The target was small ribosomal subunit protein bS6 from Candidatus Saccharibacteria.

Target sequence: MEYELTVLIHPDLESDLEKPLTKVRELIKSTGGTIKNEDVWGKKKLAYRIKKEDFAVYVCFEVELPADAPLKISNTLNITDEVLRYLLVKVDEKERKALAAAKKNAGEDSEEE

Starting minibinder sequence: SMIEEAIRAEKAARRNSKLAQAEADRTGSPEDKRIAEEALNRLGQAVLRVILLYDIRDAMEERQNQ

Predicted complex (target, then binder):
Amino acid sequence: MEYELTVLIHPDLESDLEKPLTKVRELIKSTGGTIKNEDVWGKKKLAYRIKKEDFAVYVCFEVELPADAPLKISNTLNITDEVLRYLLVKVDEKERKALAAAKKNAGEDSEEE
Amino acid sequence: SMIEEAIRAEKAARRNSKLAQAEADRTGSPEDKRIAEEALNRLGQAVLRVILLYDIRDAMEERQNQ
């Protein structure tokens, strides 16, 4: 099952992201998950303070997870100090079809699928 | 619900961010790169809004249990 996991990492760790990212990578793998993509979005201002922080470093993982992994990942991230918050969102067939249609409508009609 | 709407908005922002990034990658133009950066910032805001709504819901459930 495909998911998008976005983690908000403590801004003080911006200079050493490999440490918290290794923790997240190992967590995903330990639950039987596979990382398909990892994308560092960068440090961004938060619209409201989280754990007394005004900024976070956003990192997005695209992952394939077995059925019991989402709960395990959530429980561990809730007690992981380097991660201020996270969001785990399931990617379903409807969302994939919507993206494919949007790319086609954006003037990619002359390209082969 | 507000959370379901926020999740739909996050998914739409993600789609738009991917499209904007693909266009910037294709053209290499400074304007397209700026558009892609703005789309990514909007996606980050949409993610945070979903998180906020879950935080509010959790806080309200704690008050009900007291």

None of these binders was made or assayed, so all structures and binding effects are predictions.

Under the binder changes asparagine 41 to aspartate and arginine 49 to leucine, predicted binding was better, and this mutant became the parent. In the second helix, Asn41 had hydrogen bonded to target Lys44, and Asp41 formed a salt bridge there. Position 49 had no stable target contact either way. The charge pair was the likelier cause, though it was not tried alone.

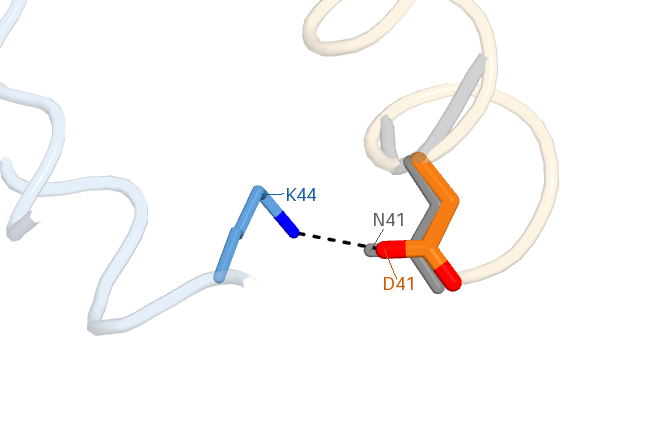
Asparagine 41 to aspartate beside target Lys44, with the old side chain gray, the new one orange and the target blue. Dashes in these pictures mark polar contacts in a single prediction; some don't hold up in repeat predictions, and the text doesn't count them.

The sequence containing lysine 11 to phenylalanine, lysine 18 to leucine and leucine 40 to phenylalanine was predicted to bind more loosely than the parent. In the first helix, Phe11 gained side-chain contacts but gave up a hydrogen bond to the backbone of target Lys90. Leu18 could not keep the salt bridges to target Glu4 and Glu62. Phe40 stayed on target Trp41, and the binder shifted. Removing two positive charges from an acidic surface may have been costly.

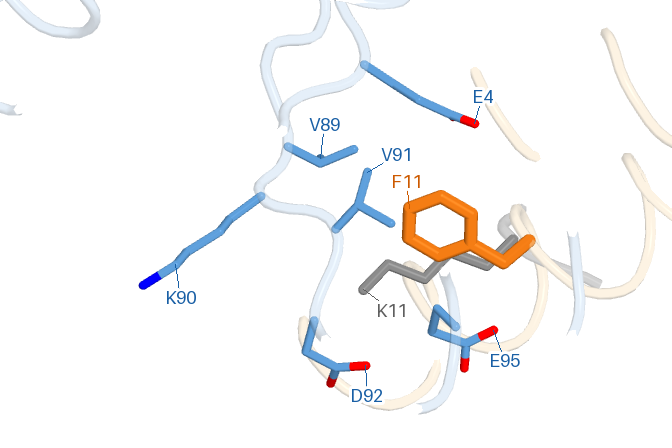
Lysine 11 to phenylalanine, with target Glu4, Val89, Lys90 and Glu95.

Modelling placed leucine 40 to valine about level with the parent, which was retained. The shorter side chain still touched target Trp41 but no longer reached target Lys44, suggesting that this second contact mattered little.

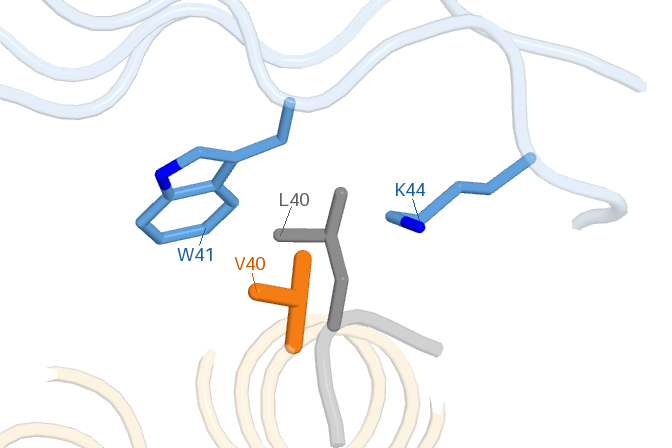
Leucine 40 to valine, with target Trp41 and Lys44.

Introducing isoleucine 7 to phenylalanine and aspartate 55 to asparagine sharply lowered predicted binding. Ile7 had only grazed target Val89, while Asp55 had formed a salt bridge with target Arg85. The mutant could not be placed reliably on the target, so its contacts were unknown. Either the lost charge or the added bulk could have been responsible.

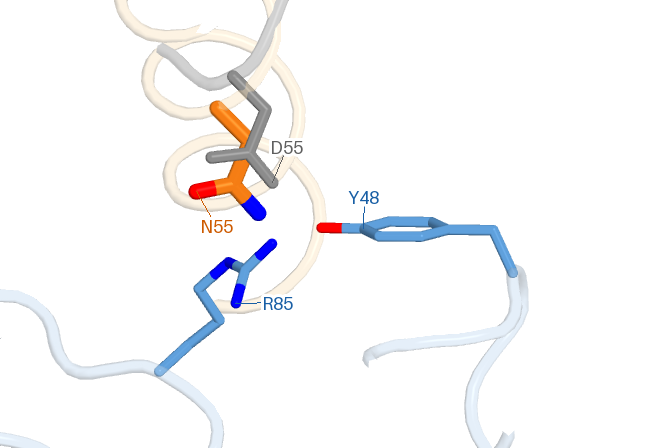
Aspartate 55 to asparagine, with target Tyr48 and Arg85.

According to the model, isoleucine 51 to phenylalanine with leucine 52 to glutamine likely weakened binding greatly. Phe51 kept the contacts with target Leu8, Arg85 and Leu87 and added Tyr86. Gln52 stayed against target Tyr48 but lost the backbone hydrogen bond to it. The binder shifted, perhaps to accommodate the ring, and its Arg14 and Lys18 lost contacts as well.

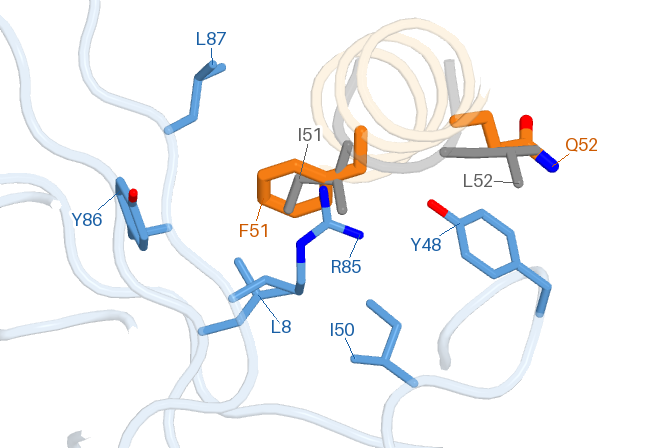
Isoleucine 51 to phenylalanine and leucine 52 to glutamine, with target Leu8, Tyr48, Arg85 and Leu87.

Under arginine 8 to glutamate, serine 17 to phenylalanine and tyrosine 54 to lysine, predicted binding improved, and all three were carried forward. Positions 8 and 17, previously out of steady contact, now brushed the target, Glu8 at Lys94 and Phe17 at Asp39 and Trp41. Lys54 touched target Leu87 less than tyrosine had. Binder Arg15 gained a salt bridge to target Glu95, which may have helped, but no single change could be credited.

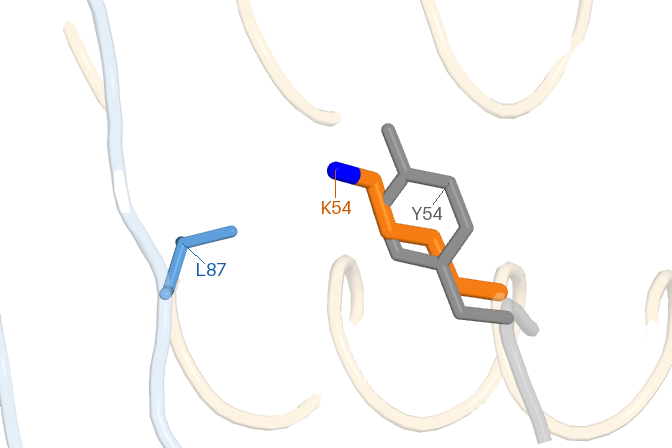
Tyrosine 54 to lysine, with target Leu87.

The sequence containing valine 50 to glutamine was predicted to bind far more loosely than the parent. Both side chains lay against target Leu87, but glutamine brought a polar amide to a hydrophobic contact, probably a poor exchange for its hydrogen bonds with water. Binder Lys11 also left target Val89, and binder Arg14 left target Trp41.

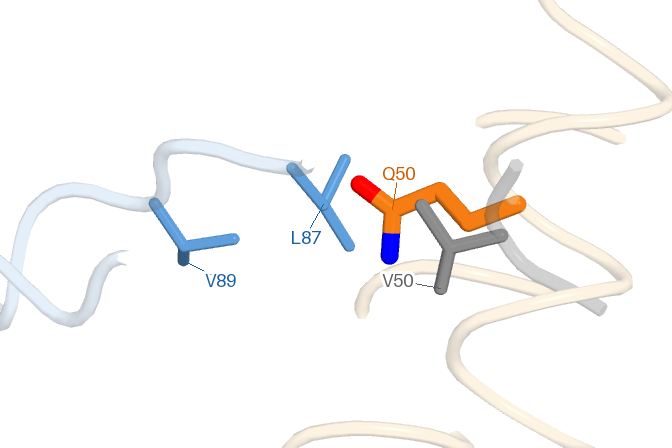
Valine 50 to glutamine, with target Leu87 and Val89.

Modelling ranked glutamate 8 to aspartate, lysine 11 to valine and leucine 48 to phenylalanine, taken together, far below the parent. Asp8 lost the faint contact with target Lys94, and Val11 no longer reached target Val89. Phe48 stayed on the target loop from Leu46 to Tyr48 and added target Leu8 and Ile50, but binder Leu52 lost its backbone hydrogen bond to that loop. The ring may have crowded the site.

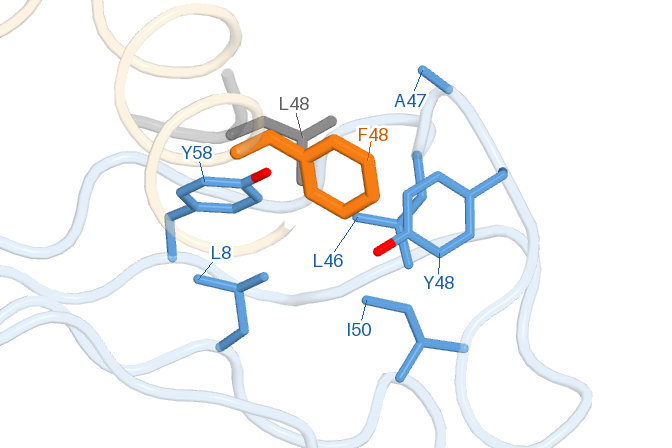
Leucine 48 to phenylalanine, with target Leu8, Leu46, Ala47, Tyr48 and Ile50.

Introducing arginine 14 to histidine and leucine 43 to proline greatly reduced predicted binding. His14 replaced a salt bridge to target Glu4 with a hydrogen bond and lost the bond to target Thr6. Pro43 still touched target Trp41, but binder Val47 no longer did. Proline lacks the backbone NH that a helix relies on, so distortion of the second helix was a plausible cause.

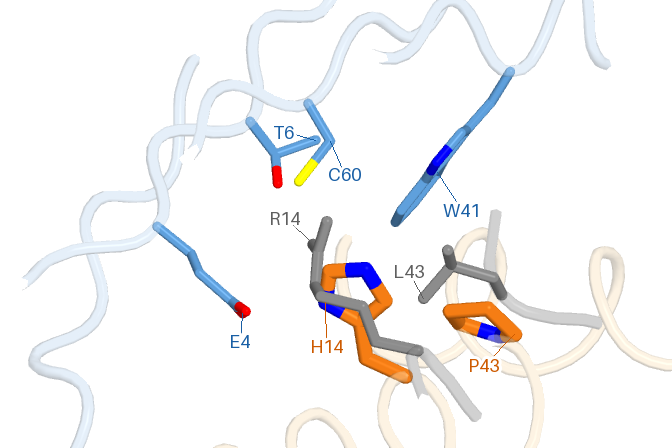
Arginine 14 to histidine and leucine 43 to proline, with target Glu4, Thr6 and Trp41.

The model suggested that leucine 19 to tryptophan, leucine 43 to methionine and isoleucine 51 to leucine strongly diminished binding. Trp19 met target Asn105 instead of Ala102 and Lys103. Met43 stayed on target Trp41, while Leu51 lost target Leu8. Binder Val47 again came off target Trp41. All three replacements were hydrophobic, which pointed to shape as the problem.

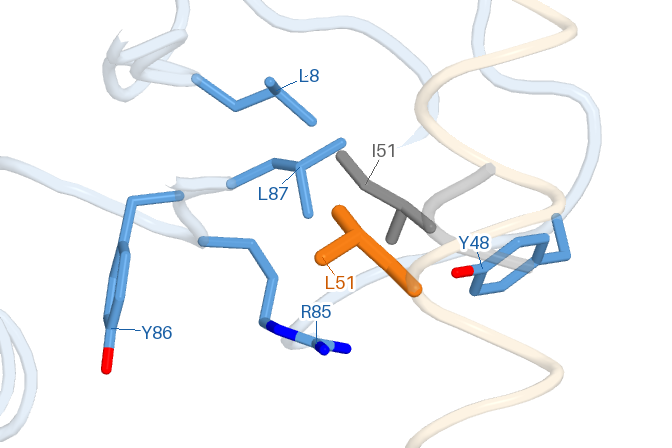
Isoleucine 51 to leucine, with target Leu8, Arg85 and Leu87.

Under glutamate 61 to arginine, predicted binding was essentially unaffected, and the parent stayed. Neither side chain made lasting contact with the target, which probably explained why a charge reversal went unnoticed.

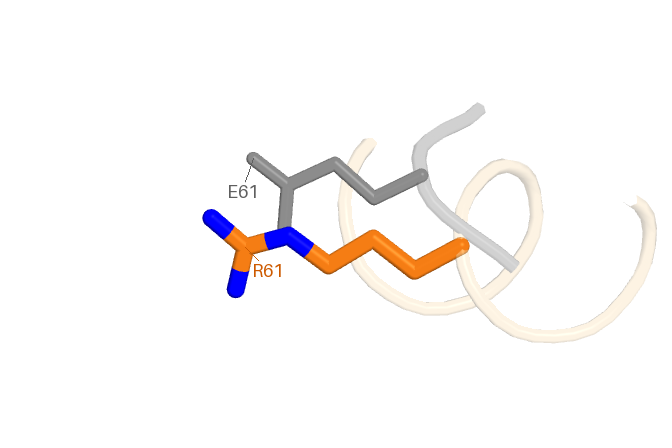
Glutamate 61 to arginine, with no target residue near enough to be drawn.

The sequence containing glutamate 10 to tyrosine was predicted to bind more tightly and became the parent. Glu10, in the first helix, had sat near the like charge of target Glu4. Tyr10 hydrogen bonded to that residue and rested against target Val89. Replacing repulsion with two favorable contacts apparently outweighed the loss of binder Lys11's contact with target Val89 and binder Arg14's with target Thr6 and Trp41.

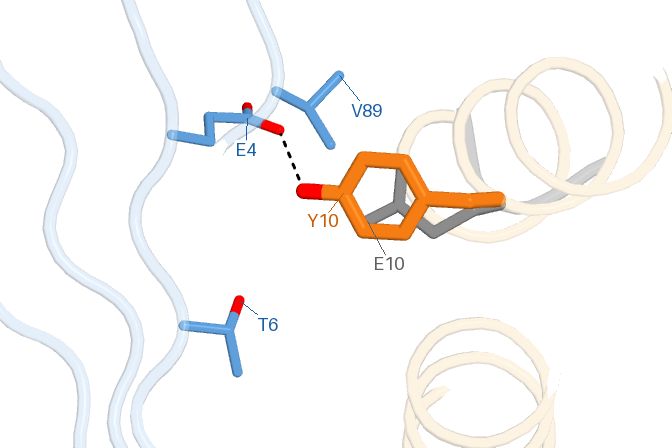
Glutamate 10 to tyrosine, with target Glu4, Thr6 and Val89.

Modelling put isoleucine 7 to leucine with arginine 14 to valine roughly level with the parent, and neither was kept. Position 7 still only grazed target Val89. Val14 gave up the salt bridge to target Glu4, while binder Tyr10 gained target Leu87. That bridge seemed dispensable, at least with Tyr10 present.

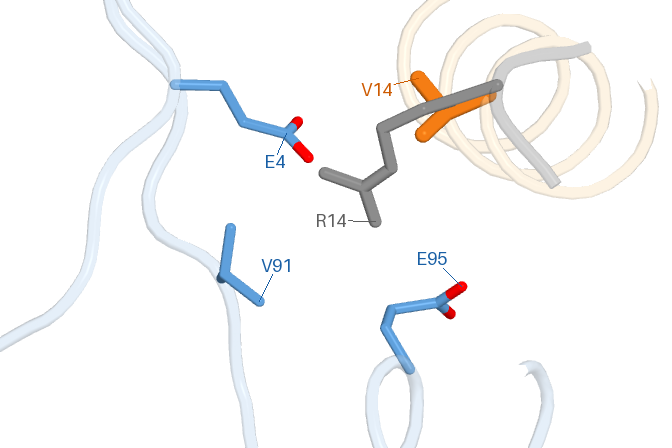
Arginine 14 to valine, with target Glu4, Val91 and Glu95.

Introducing leucine 19 to tyrosine left predicted binding about the same, and the parent was unchanged. Along the target helix, Tyr19 kept Ala102 and traded Lys103 for Asn105 and Ala106, while binder Ala22 picked up target Lys103. This site appeared to have room for a ring without rewarding it.

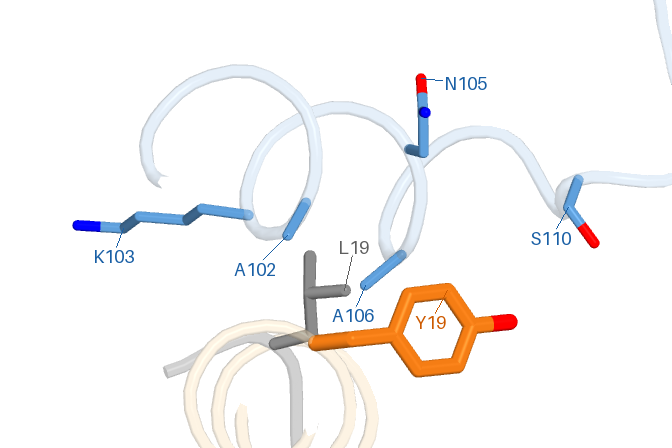
Leucine 19 to tyrosine, with target Ala102, Lys103, Asn105 and Ala106.

By the model's estimate, leucine 43 to lysine with isoleucine 51 to valine likely weakened binding. Lys43 stayed on target Trp41 and added a salt bridge to target Glu4. The smaller Val51 lost target Leu8 and Leu87, keeping only Arg85, and binder Val47 left target Trp41. The new charge pair seemingly could not repay the lost hydrophobic contact.

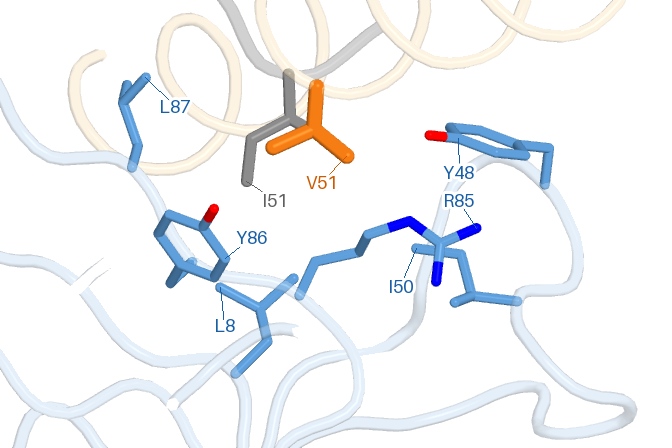
Isoleucine 51 to valine, with target Leu8, Arg85 and Leu87.

Under arginine 15 to leucine and glycine 44 to phenylalanine, predicted binding was worse. Leu15 kept target Leu99 but lost Ala98 and the salt bridge to Glu95. Gly44 had just skimmed target Tyr58, whereas Phe44 pressed against target Trp41, Lys44 and Tyr58. Binder Val47 and Ile51 both lost contacts, as though the ring propped the second helix away from the target.

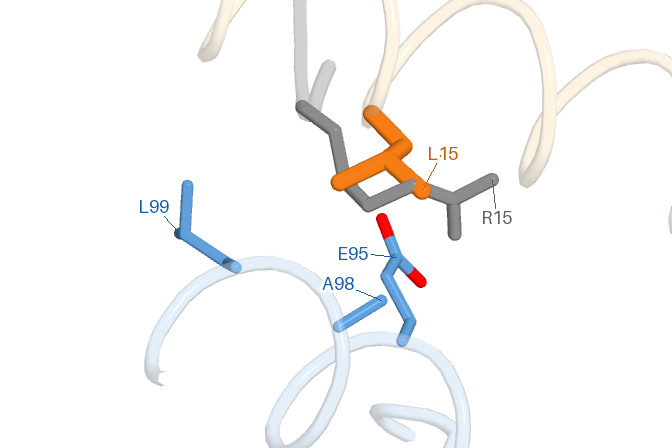
Arginine 15 to leucine, with target Glu95, Ala98 and Leu99.

The sequence containing tyrosine 10 to histidine, arginine 15 to asparagine and leucine 40 to aspartate was predicted to bind much more loosely. His10 touched target Leu87 but lost the hydrogen bond to target Glu4, and Asn15 lost the salt bridge to target Glu95. Asp40 left target Trp41 and paired with target Lys44, which binder Asp41 released. That salt bridge had merely moved, so it probably offset none of the losses.

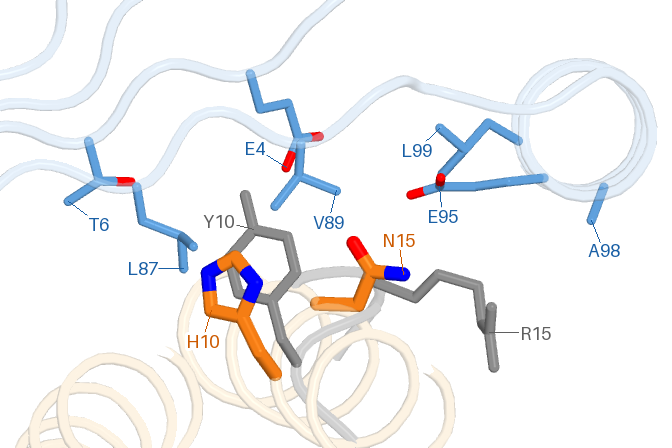
Tyrosine 10 to histidine and arginine 15 to asparagine, with target Glu4, Leu87, Val89, Glu95 and Leu99.

Modelling placed leucine 40 to phenylalanine with leucine 48 to phenylalanine far below the parent. Both rings kept the old contacts and added more, Phe40 with target Gly42 and Lys44 and Phe48 with target Ile50. Binder Val47, however, lost target Thr6 and Trp41, suggesting that the extra bulk unseated the middle of the helix.

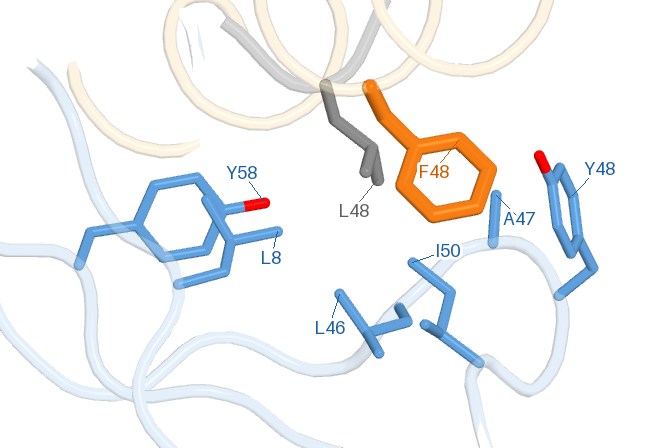
Leucine 48 to phenylalanine, with target Leu46, Ala47, Tyr48 and Ile50.

The best design was the parent obtained with glutamate 10 to tyrosine, which also carried Glu8, Phe17, Asp41, Leu49 and Lys54. It was predicted to bind far better than the starting design, with a confidently modelled interface.

Final sequence: SMIEEAIEAYKAARRNFKLAQAEADRTGSPEDKRIAEEALDRLGQAVLLVILLKDIRDAMEERQNQ

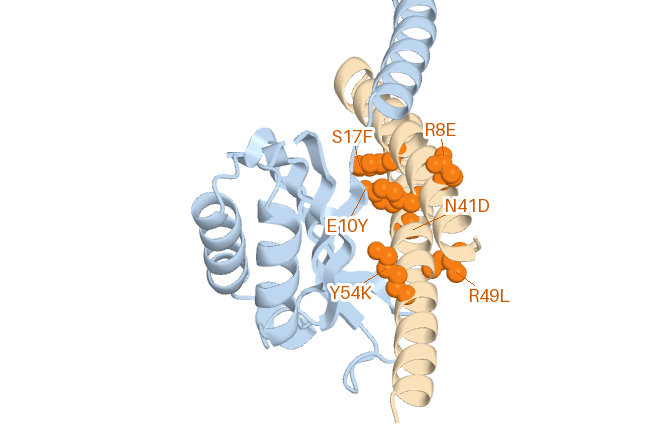
The final complex, with the target pale blue, the binder pale orange and side chains differing from the start as orange spheres.

Overall, the predictions favored modestly sized hydrophobic side chains along the binder's second helix: Leu40 (or valine) and Leu43 on target Trp41, Val47 among target Thr6, Trp41, Tyr58 and Leu87, Val50 and Ile51 on target Leu87, and Leu48 and Leu52 at the target's Tyr48 loop. Binder Asp41 and Asp55 flanked this stretch, pairing with target Lys44 and Arg85. In the first helix, the predictions favored tyrosine over glutamate at position 10, facing target Glu4. They also favored keeping binder Lys11, Arg15 and Lys18 opposite the target's acidic Asp92, Glu95, Glu4 and Glu62, while positions 14 and 19 were more forgiving.

The clearest thing to avoid was polar glutamine at binder position 50. Mutants with phenylalanine at 40, 44, 48 or 51, any replacement tried at 43 or 51, or asparagine at 55 also fared worse in the predictions, although those changes always came with others. Extra contacts from a larger side chain were a poor guide when neighboring residues lost theirs.